# Substitutions in an antibody Fv against chorismate mutase

Target, chorismate mutase: MVRAIRGATTVLNNEKTEILNETKKLLKEIIEKNNLEKDDIISIIFTATKDLNAVFPAVAAREMGLNDVALMCMNEIDVPDGLKKCIRVMLHINTSLEKDRIKHVYLNGAKVLRPDLS

Starting Fv, with heavy (HC) and light (LC) chains each numbered sequentially: VH: QVQLQQSGPRLVRPSQTLSLTCAISGDSITSGGYDWNWIRQSPSRGLEWLGYTNPSQDPSNDYAVSVKSRITVNPDTSRNQFTLQLNSVTPEDTALYYCARTLSTSDDTYWGQGTLVTVSS VL: QSALTQPASVSGSPGQSITISCTGTSSDVGRLRFVSWYQQHPDKAPKVLLYYVSSRASGVSSRFSGSKSGNTASLTISGLQAEDQADYHCSSSTSSNGYVFGGGTKLTVL

Folding the sequences together gives this model.
């Protein structure tokens, strides 16, 4: 069956290396907490806030060897009081896990988006 | 381009604190979101990760269970360096100590030159 | 926390291929986990060879390759040369970016 996994993180600077490093750390944590195999992953959708445009976050997934996973990057809605310099991901996966067993991941400044997660 | 230069004493007496410093040149300790590690090596244990500091936006430290009660790793961002403090040392802490910049998802790693520390009376 | 298991030593003749294993669990080596390999010559700091199981670090010869099956990662050195004589270490990160190393493998070129 198909389930979705959410995640988010922040960066301090709009810089290619930092965006890629933090996106890789986020994806690694999602993969490890949910015990994913490559073939479990259907797609990954990335959003970045408008203050982040130094690189497509999806490049991080390609560099991690997820080249045959469907990847798409989008702009995040520019809400005035919204979290700045934020990268969000949504993974769609094939799994036998129930919804309450899925582990969503929020890192760095993005922990404020899910205060009951960690 | 990035270089890690270690400094500190080579001989420490049992029960004292082992203190080492790692100075970074060619990049800032706060850039890139890297882990800044201390790793030691001995004939009996091989390479042994001790702990790291990550002085990024959500500053974090983590330490190996074997030393967690005795270790502190602190960044000094103003001097672009980080330190190891290992309290209450015994002869079993005799090893070659390395500092290293790592990220498990990158080949962008650099190691210091190593400091052989002997713990004996 | 589990140590990764490597053979203590391996040997080979120039021109041969050799393989060094690194065995762990599904939480450090298996599934979609990432293993790194380091080369260490005498009196030198370790140098990264491979990351992401099989990606070569910048400047590393194509003679070095990596793979993984189940809970075992493998480093293969083809066309063995005298300068390949060194210690080889595998590593993986644990949860929260902690790290674990294998015991190391001494490669002797005969």
């Amino acid at each position: 069956m198909v389930r979705a996994i959410r995640g988010a993180t922040t960066v301090l600077n709009n810089e290619k290396t930092e965006i890629l490093n933090e996106t890789k750390k986020l994806l690694k944590e999602i993969i490890e907490k949910n015990n994913l195999e490559k073939d479990d992953i259907i797609s990954i959708i990335f959003t970045a806030t408008k203050d982040l445009n130094a690189v497509f976050p999806a490049v991080a997934a390609r560099e991690m060897g997820l080249n045959d996973v469907a990847l798409m990057c989008m702009n995040e809605i520019d809400v005035p009081d919204g979290l700045k310099k934020c990268i969000r991901v949504m993974l769609h996966i094939n799994t036998s896990l129930e919804k309450d067993r899925i582990k969503h991941v929020y890192l760095n400044g993005a922990k404020v988006l899910r205060p009951d997660l960690s | 381009q990035v270089q890690l230069q270690q400094s500190g004493p080579r001989l420490v007496r049992p029960s004292q604190t082992l203190s080492l410093t790692c100075a970074i040149s060619g990049d800032s300790i706060t850039s890139g979101g890297y882990d800044w590690n201390w790793i030691r090596q001995s004939p009996s244990r091989g390479l042994e990760w001790l702990g790291y500091t990550n002085p990024s936006q959500d500053p974090s430290n983590d330490y190996a269970v074997s030393v967690k009660s005795r270790i502190t790793v602190n960044p000094d961002t103003s001097r672009n360096q980080f330190t190891l403090q290992l309290n209450s040392v015994t002869p079993e802490d005799t090893a070659l100590y390395y500092c290293a910049r790592t990220l498990s998802t990158s080949d962008d790693t650099y190691w210091g030159q190593g400091t052989l520390v002997t713990v004996s009376s | 926390q589990s140590a990764l298991t490597q053979p203590a030593s391996v040997s080979g003749s120039p021109g041969q291929s050799i393989t060094i294993s690194c065995t762990g669990t599904s939480s450090d080596v298996g599934r979609l986990r990432f293993v790194s390999w380091y080369q260490q010559h005498p009196d030198k700091a370790p140098k990264v060879l491979l990351y992401y199981v099989s990606s070569r670090a910048s400047g590393v010869s194509s003679r070095f390759s990596g793979s993984k099956s189940g809970n075992t990662a493998s480093l293969t050195i083809s066309g063995l040369q005298a300068e390949d004589q060194a210690d080889y270490h595998c590593s993986s990160s644990t949860s929260s970016n902690g790290y674990v190393f294998g015991g190391g493998t001494k490669l002797t070129v005969l």

All structures and binding effects are predictions from modelled interfaces, not measurements.

## LC Leu32Tyr

Engineered into the starting sequence, LC Leu32Tyr is predicted to loosen binding greatly. The leucine rests against target Ile31, Glu37 and Lys38, whereas the tyrosine design cannot be placed reliably on the target. The larger ring may not fit there, although no dependable contacts are available to support this. Leucine is retained.

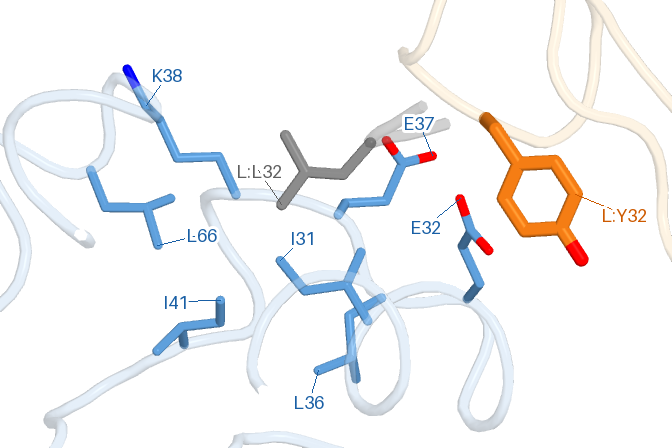
LC Leu32Tyr overlaid on the parent pose, with the old side chain gray, the new one orange and target residues, including Ile31, Glu37 and Lys38, blue. In every panel, a dashed line is a polar contact in that particular model; the text counts only contacts that most of the models share.

## HC Thr105Val

Compared with the parent sequence, HC Thr105Val produces tighter predicted binding. Both residues lie against target Lys24 and Lys28, so the contacts alone do not explain the gain. Valine replaces a hydroxyl with a methyl group while keeping the branched shape, which plausibly suits the hydrocarbon stems of these lysines. The substitution is carried forward.

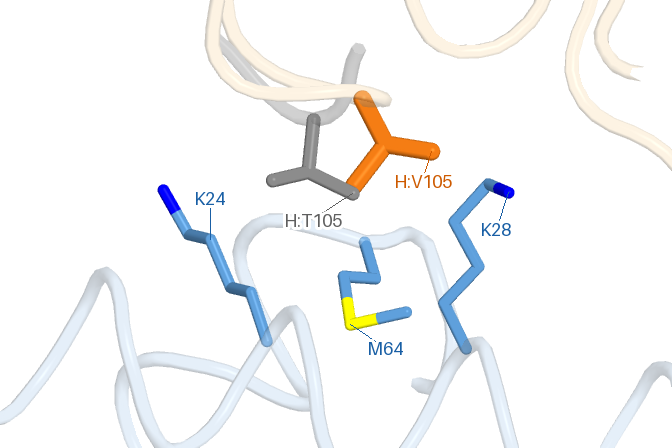
HC Thr105Val with target Lys24, Lys28 and Met64.

## HC Asp35Arg

The HC Asp35Arg design is dropped, as it is predicted to bind far worse. The aspartate has no persistent target contact, but arginine brings a positive charge close to target Lys28, making repulsion a likely cause. LC Arg31 also loses its hydrogen bond to the target Asn35 backbone and its salt bridge with target Glu37.

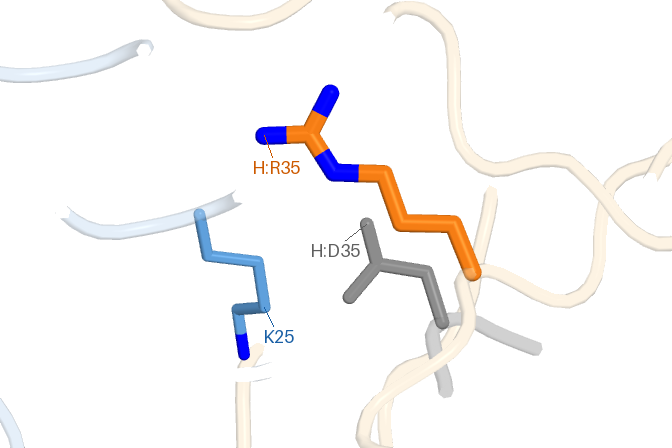
HC Asp35Arg with target Lys25.

## HC Tyr34Asn

Introduced into the parent sequence, HC Tyr34Asn roughly preserves predicted binding. Tyrosine both packs against and hydrogen-bonds to target Asn21, which the shorter asparagine only grazes. The backbone hydrogen bond from HC Gly33 moves from target Lys25 to Glu22, and HC Leu103 loses contact with target Asn21 and Lys25. The contacts do not show why these losses cost so little. Tyrosine stays.

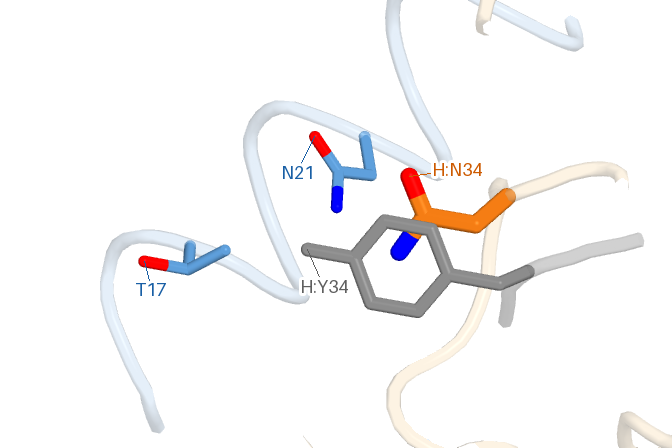
HC Tyr34Asn with target Thr17 and Asn21.

## HC Gln57Trp

Relative to the parent sequence, HC Gln57Trp gives looser predicted binding. Glutamine hydrogen-bonds to the backbone and side chain of target Thr10 and sits against Thr10, Val11, Leu12 and Asn108. Tryptophan touches target Leu12, Asn108 and Gly109 but makes neither bond, suggesting that bulk cannot replace a well-placed amide here. Elsewhere, LC Ser55 gains a hydrogen bond to the target Gly65 backbone, while LC Arg31 releases target Glu37 and the Asn35 backbone. Glutamine is retained.

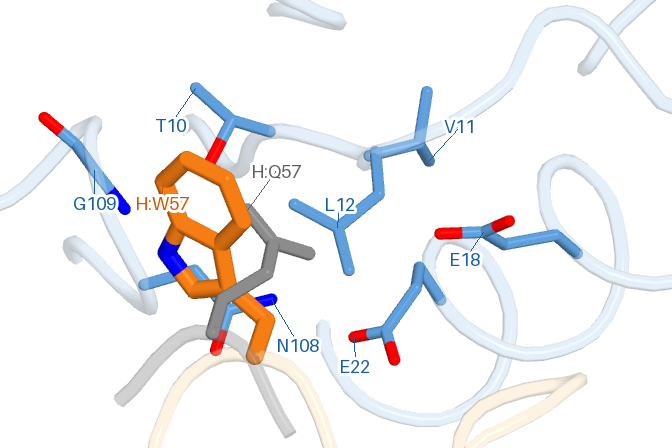
HC Gln57Trp with target residues including Thr10, Leu12, Asn108 and Gly109.

## LC Arg31Asn

The LC Arg31Asn design brings no clear gain or loss in predicted binding. Arginine hydrogen-bonds to target Asn35 and forms a salt bridge with Glu37, whereas asparagine makes no lasting contact. New hydrogen bonds, from the LC Tyr52 backbone to target Lys38 and from LC Ser55 to the target Met64 backbone, may compensate. Alternatively, the arginine contacts may contribute little. The parent sequence is unchanged.

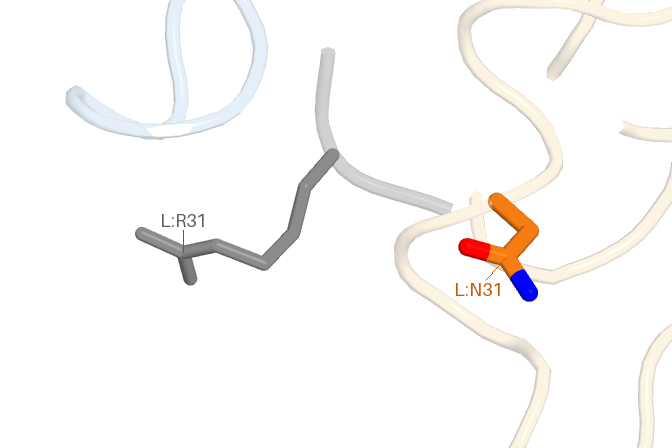
LC Arg31Asn, with the parent overlaid on the new pose and no target residue near enough to draw.

## LC Leu32Arg

Built into the parent sequence, LC Leu32Arg is predicted to weaken binding sharply. Leucine packs against target Ile31, Glu37 and Lys38 and shares a backbone-to-backbone hydrogen bond with Leu36. Arginine exchanges all of this for a salt bridge with target Asp40, and neighboring LC Arg31 loses its hold on target Asn35. Together with the tyrosine result, this suggests that a compact nonpolar side chain best seats this loop. Leucine stays.

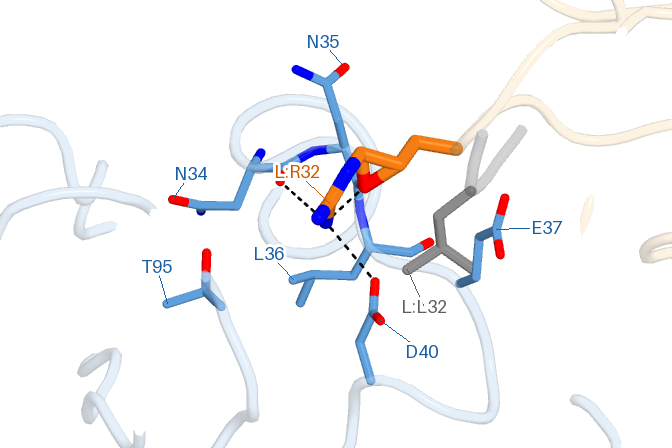
LC Leu32Arg, with the parent overlaid on the new pose, near target residues including Asn35, Leu36, Glu37 and Asp40.

## HC Asp58Asn

Compared with the parent sequence, HC Asp58Asn produces looser computed binding. Asparagine still touches target Asn108 and adds a hydrogen bond to its backbone, but the salt bridge with target Lys111 disappears. Because the two side chains are similar in size, the missing charge is the likeliest cause, although LC Arg31 also loses a hydrogen bond to target Asn35. Aspartate is retained.

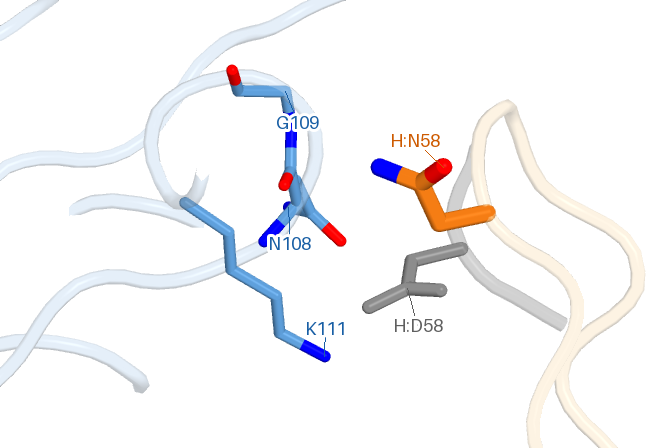
HC Asp58Asn with target Asn108, Gly109 and Lys111.

## HC Gly33Lys

The HC Gly33Lys design is set aside, with much weaker predicted binding. The glycine backbone hydrogen-bonds to target Lys25. Lysine instead contacts target Thr17, forms a salt bridge with Glu15 and bonds through its backbone to Asn21. Other contacts appear, including a salt bridge between HC Asp35 and target Lys25, but HC Gly32 and HC Tyr34 lose their hydrogen bonds to target Asn21, as does HC Gln57 to the target Thr10 backbone. The long side chain probably displaces a network that the new contacts cannot replace.

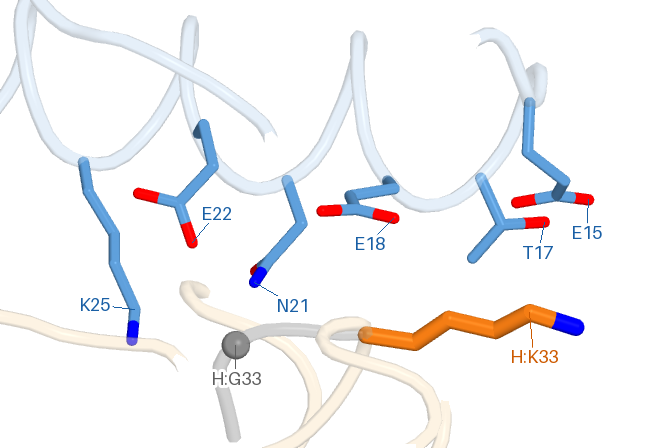
HC Gly33Lys with target residues including Glu15, Thr17, Asn21 and Lys25.

## HC Ser56Tyr

Engineered into the parent sequence, HC Ser56Tyr is predicted to tighten binding. Serine makes no consistent target contact. Tyrosine lies against target Leu12, Glu18 and Glu22 and hydrogen-bonds to Glu18 and the Leu12 backbone, so it appears to cover unused surface while satisfying nearby polar groups. LC Arg33 also gains contacts with target Asn35 and the Leu36 backbone, while LC Arg31 no longer packs against target Glu37. The substitution is carried forward.

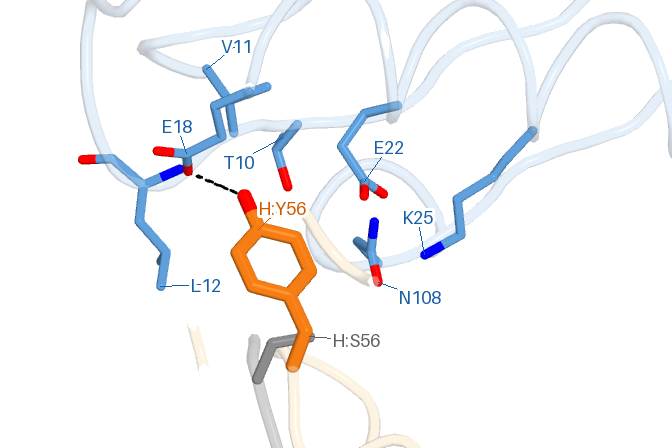
HC Ser56Tyr with target residues including Leu12, Glu18 and Glu22.

## LC Tyr99Ile

Relative to the parent sequence, LC Tyr99Ile gives about equivalent predicted binding. Neither residue persistently touches the target, which probably explains the tolerance. LC Arg33 loses its hydrogen bond to the target Leu36 backbone at no evident cost. Tyrosine stays.

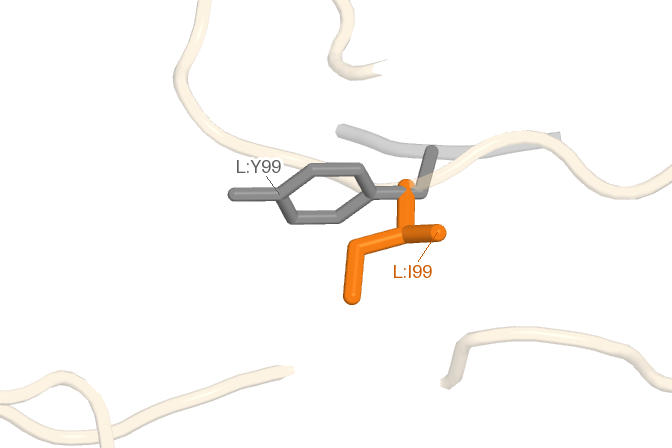
LC Tyr99Ile, with no target residue close enough to show.

## LC Phe34Tyr

The LC Phe34Tyr design is dropped, as it is expected to bind worse. Phenylalanine nestles against target Lys28, Ile31 and Glu32. Tyrosine adds a hydrogen bond to the Lys28 backbone but gives up Glu32. LC Arg33 also loses packing with target Asn35 and its bond to the Leu36 backbone, and LC Tyr52 parts from target Leu66. Accommodating the hydroxyl may cost more in surrounding fit than its hydrogen bond returns.

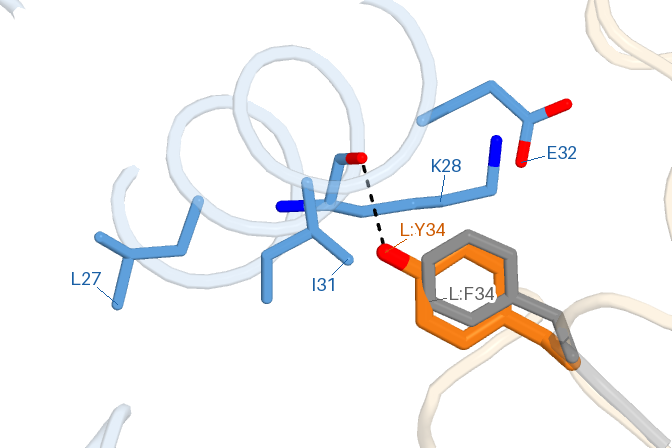
LC Phe34Tyr with target Leu27, Lys28, Ile31 and Glu32.

## LC Arg33Gln

Introduced into the parent sequence, LC Arg33Gln loosens predicted binding. Arginine forms a salt bridge with target Glu32, hydrogen-bonds to Asn35 and the Leu36 backbone, and lies along Ile31 and Asn35. Glutamine touches only target Gly65, presumably because it lacks the reach and charge to maintain that network. Arginine is retained.

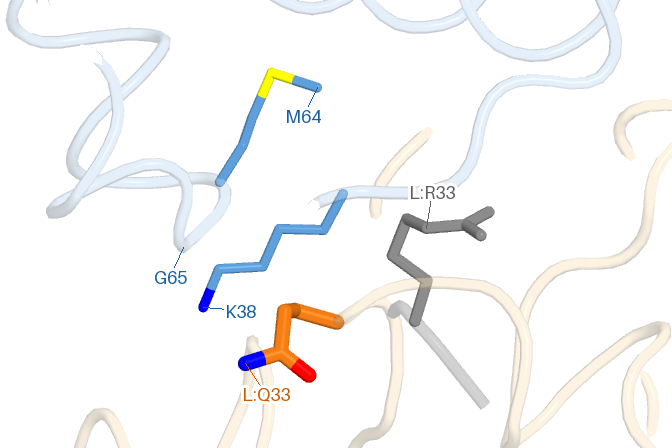
LC Arg33Gln, with the parent overlaid on the new pose, near target Lys38, Met64 and Gly65.

## HC Tyr34Val

Compared with the parent sequence, HC Tyr34Val produces looser predicted binding. Valine keeps neither the hydrogen bond nor the packing with target Asn21. HC Gly33 again switches from target Lys25 to Glu22, and HC Leu103 again leaves target Asn21 and Lys25. Asparagine is tolerated despite nearly identical changes, so these contacts do not fully explain the decline. Polarity at this position may matter, but the two designs also have different parent sequences. Tyrosine stays.

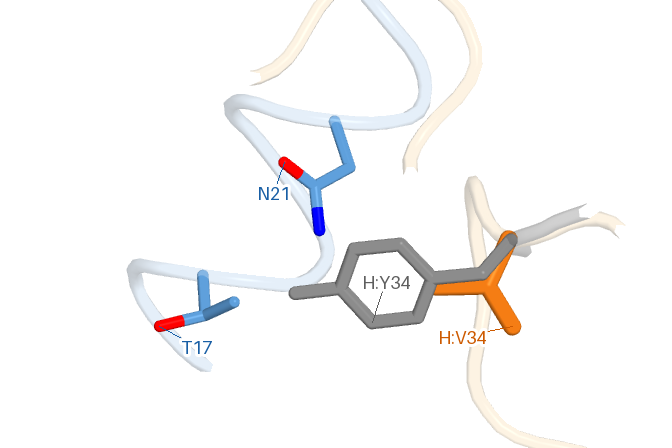
HC Tyr34Val with target Thr17 and Asn21.

## HC Thr105Val with HC Ser56Tyr

The best design carries HC Thr105Val and HC Ser56Tyr. Its interface is modelled with confidence, and it is predicted to bind far better than the starting Fv.

Final sequence: VH: QVQLQQSGPRLVRPSQTLSLTCAISGDSITSGGYDWNWIRQSPSRGLEWLGYTNPYQDPSNDYAVSVKSRITVNPDTSRNQFTLQLNSVTPEDTALYYCARTLSVSDDTYWGQGTLVTVSS VL: QSALTQPASVSGSPGQSITISCTGTSSDVGRLRFVSWYQQHPDKAPKVLLYYVSSRASGVSSRFSGSKSGNTASLTISGLQAEDQADYHCSSSTSSNGYVFGGGTKLTVL

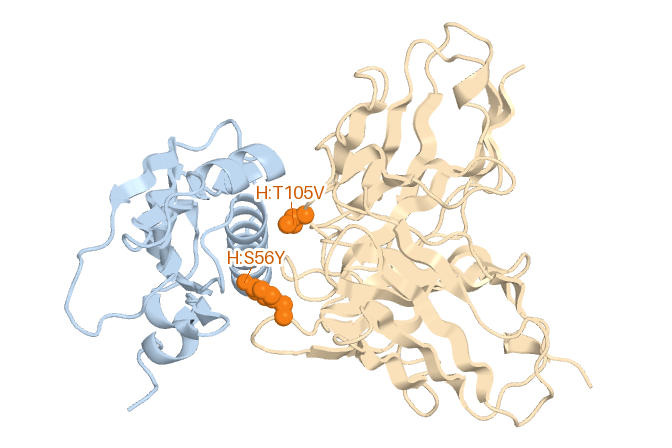
The final complex, with the target pale blue, the Fv pale orange and the HC Ser56Tyr and HC Thr105Val side chains as orange spheres.

On the heavy chain, the predictions favor tyrosine at 56 to span target Leu12, Glu18 and Glu22, and a small nonpolar valine at 105 against target Lys24, Lys28 and Met64. They also favor a glutamine amide at HC 57 for target Thr10 and a negative charge at HC 58 for target Lys111. Beside target Asn21 and Lys25, glycine is preferred at HC 33, while HC 34 accepts tyrosine or asparagine.

On the light chain, they favor arginine at 33 for target Glu32 and Asn35, and an aromatic ring without a hydroxyl at 34 against target Lys28, Ile31 and Glu32. Leucine is preferred at LC 32, although it is not among the final model's direct contacts. LC 31 and LC 99 tolerate the substitutions tested.

The predictions disfavor arginine at HC 35 near target Lys28, valine at HC 34, and the bulkier replacements tested at HC 33, HC 57 and LC 32. In these models, a new salt bridge or hydrogen bond tends not to help when it comes at the expense of an established network.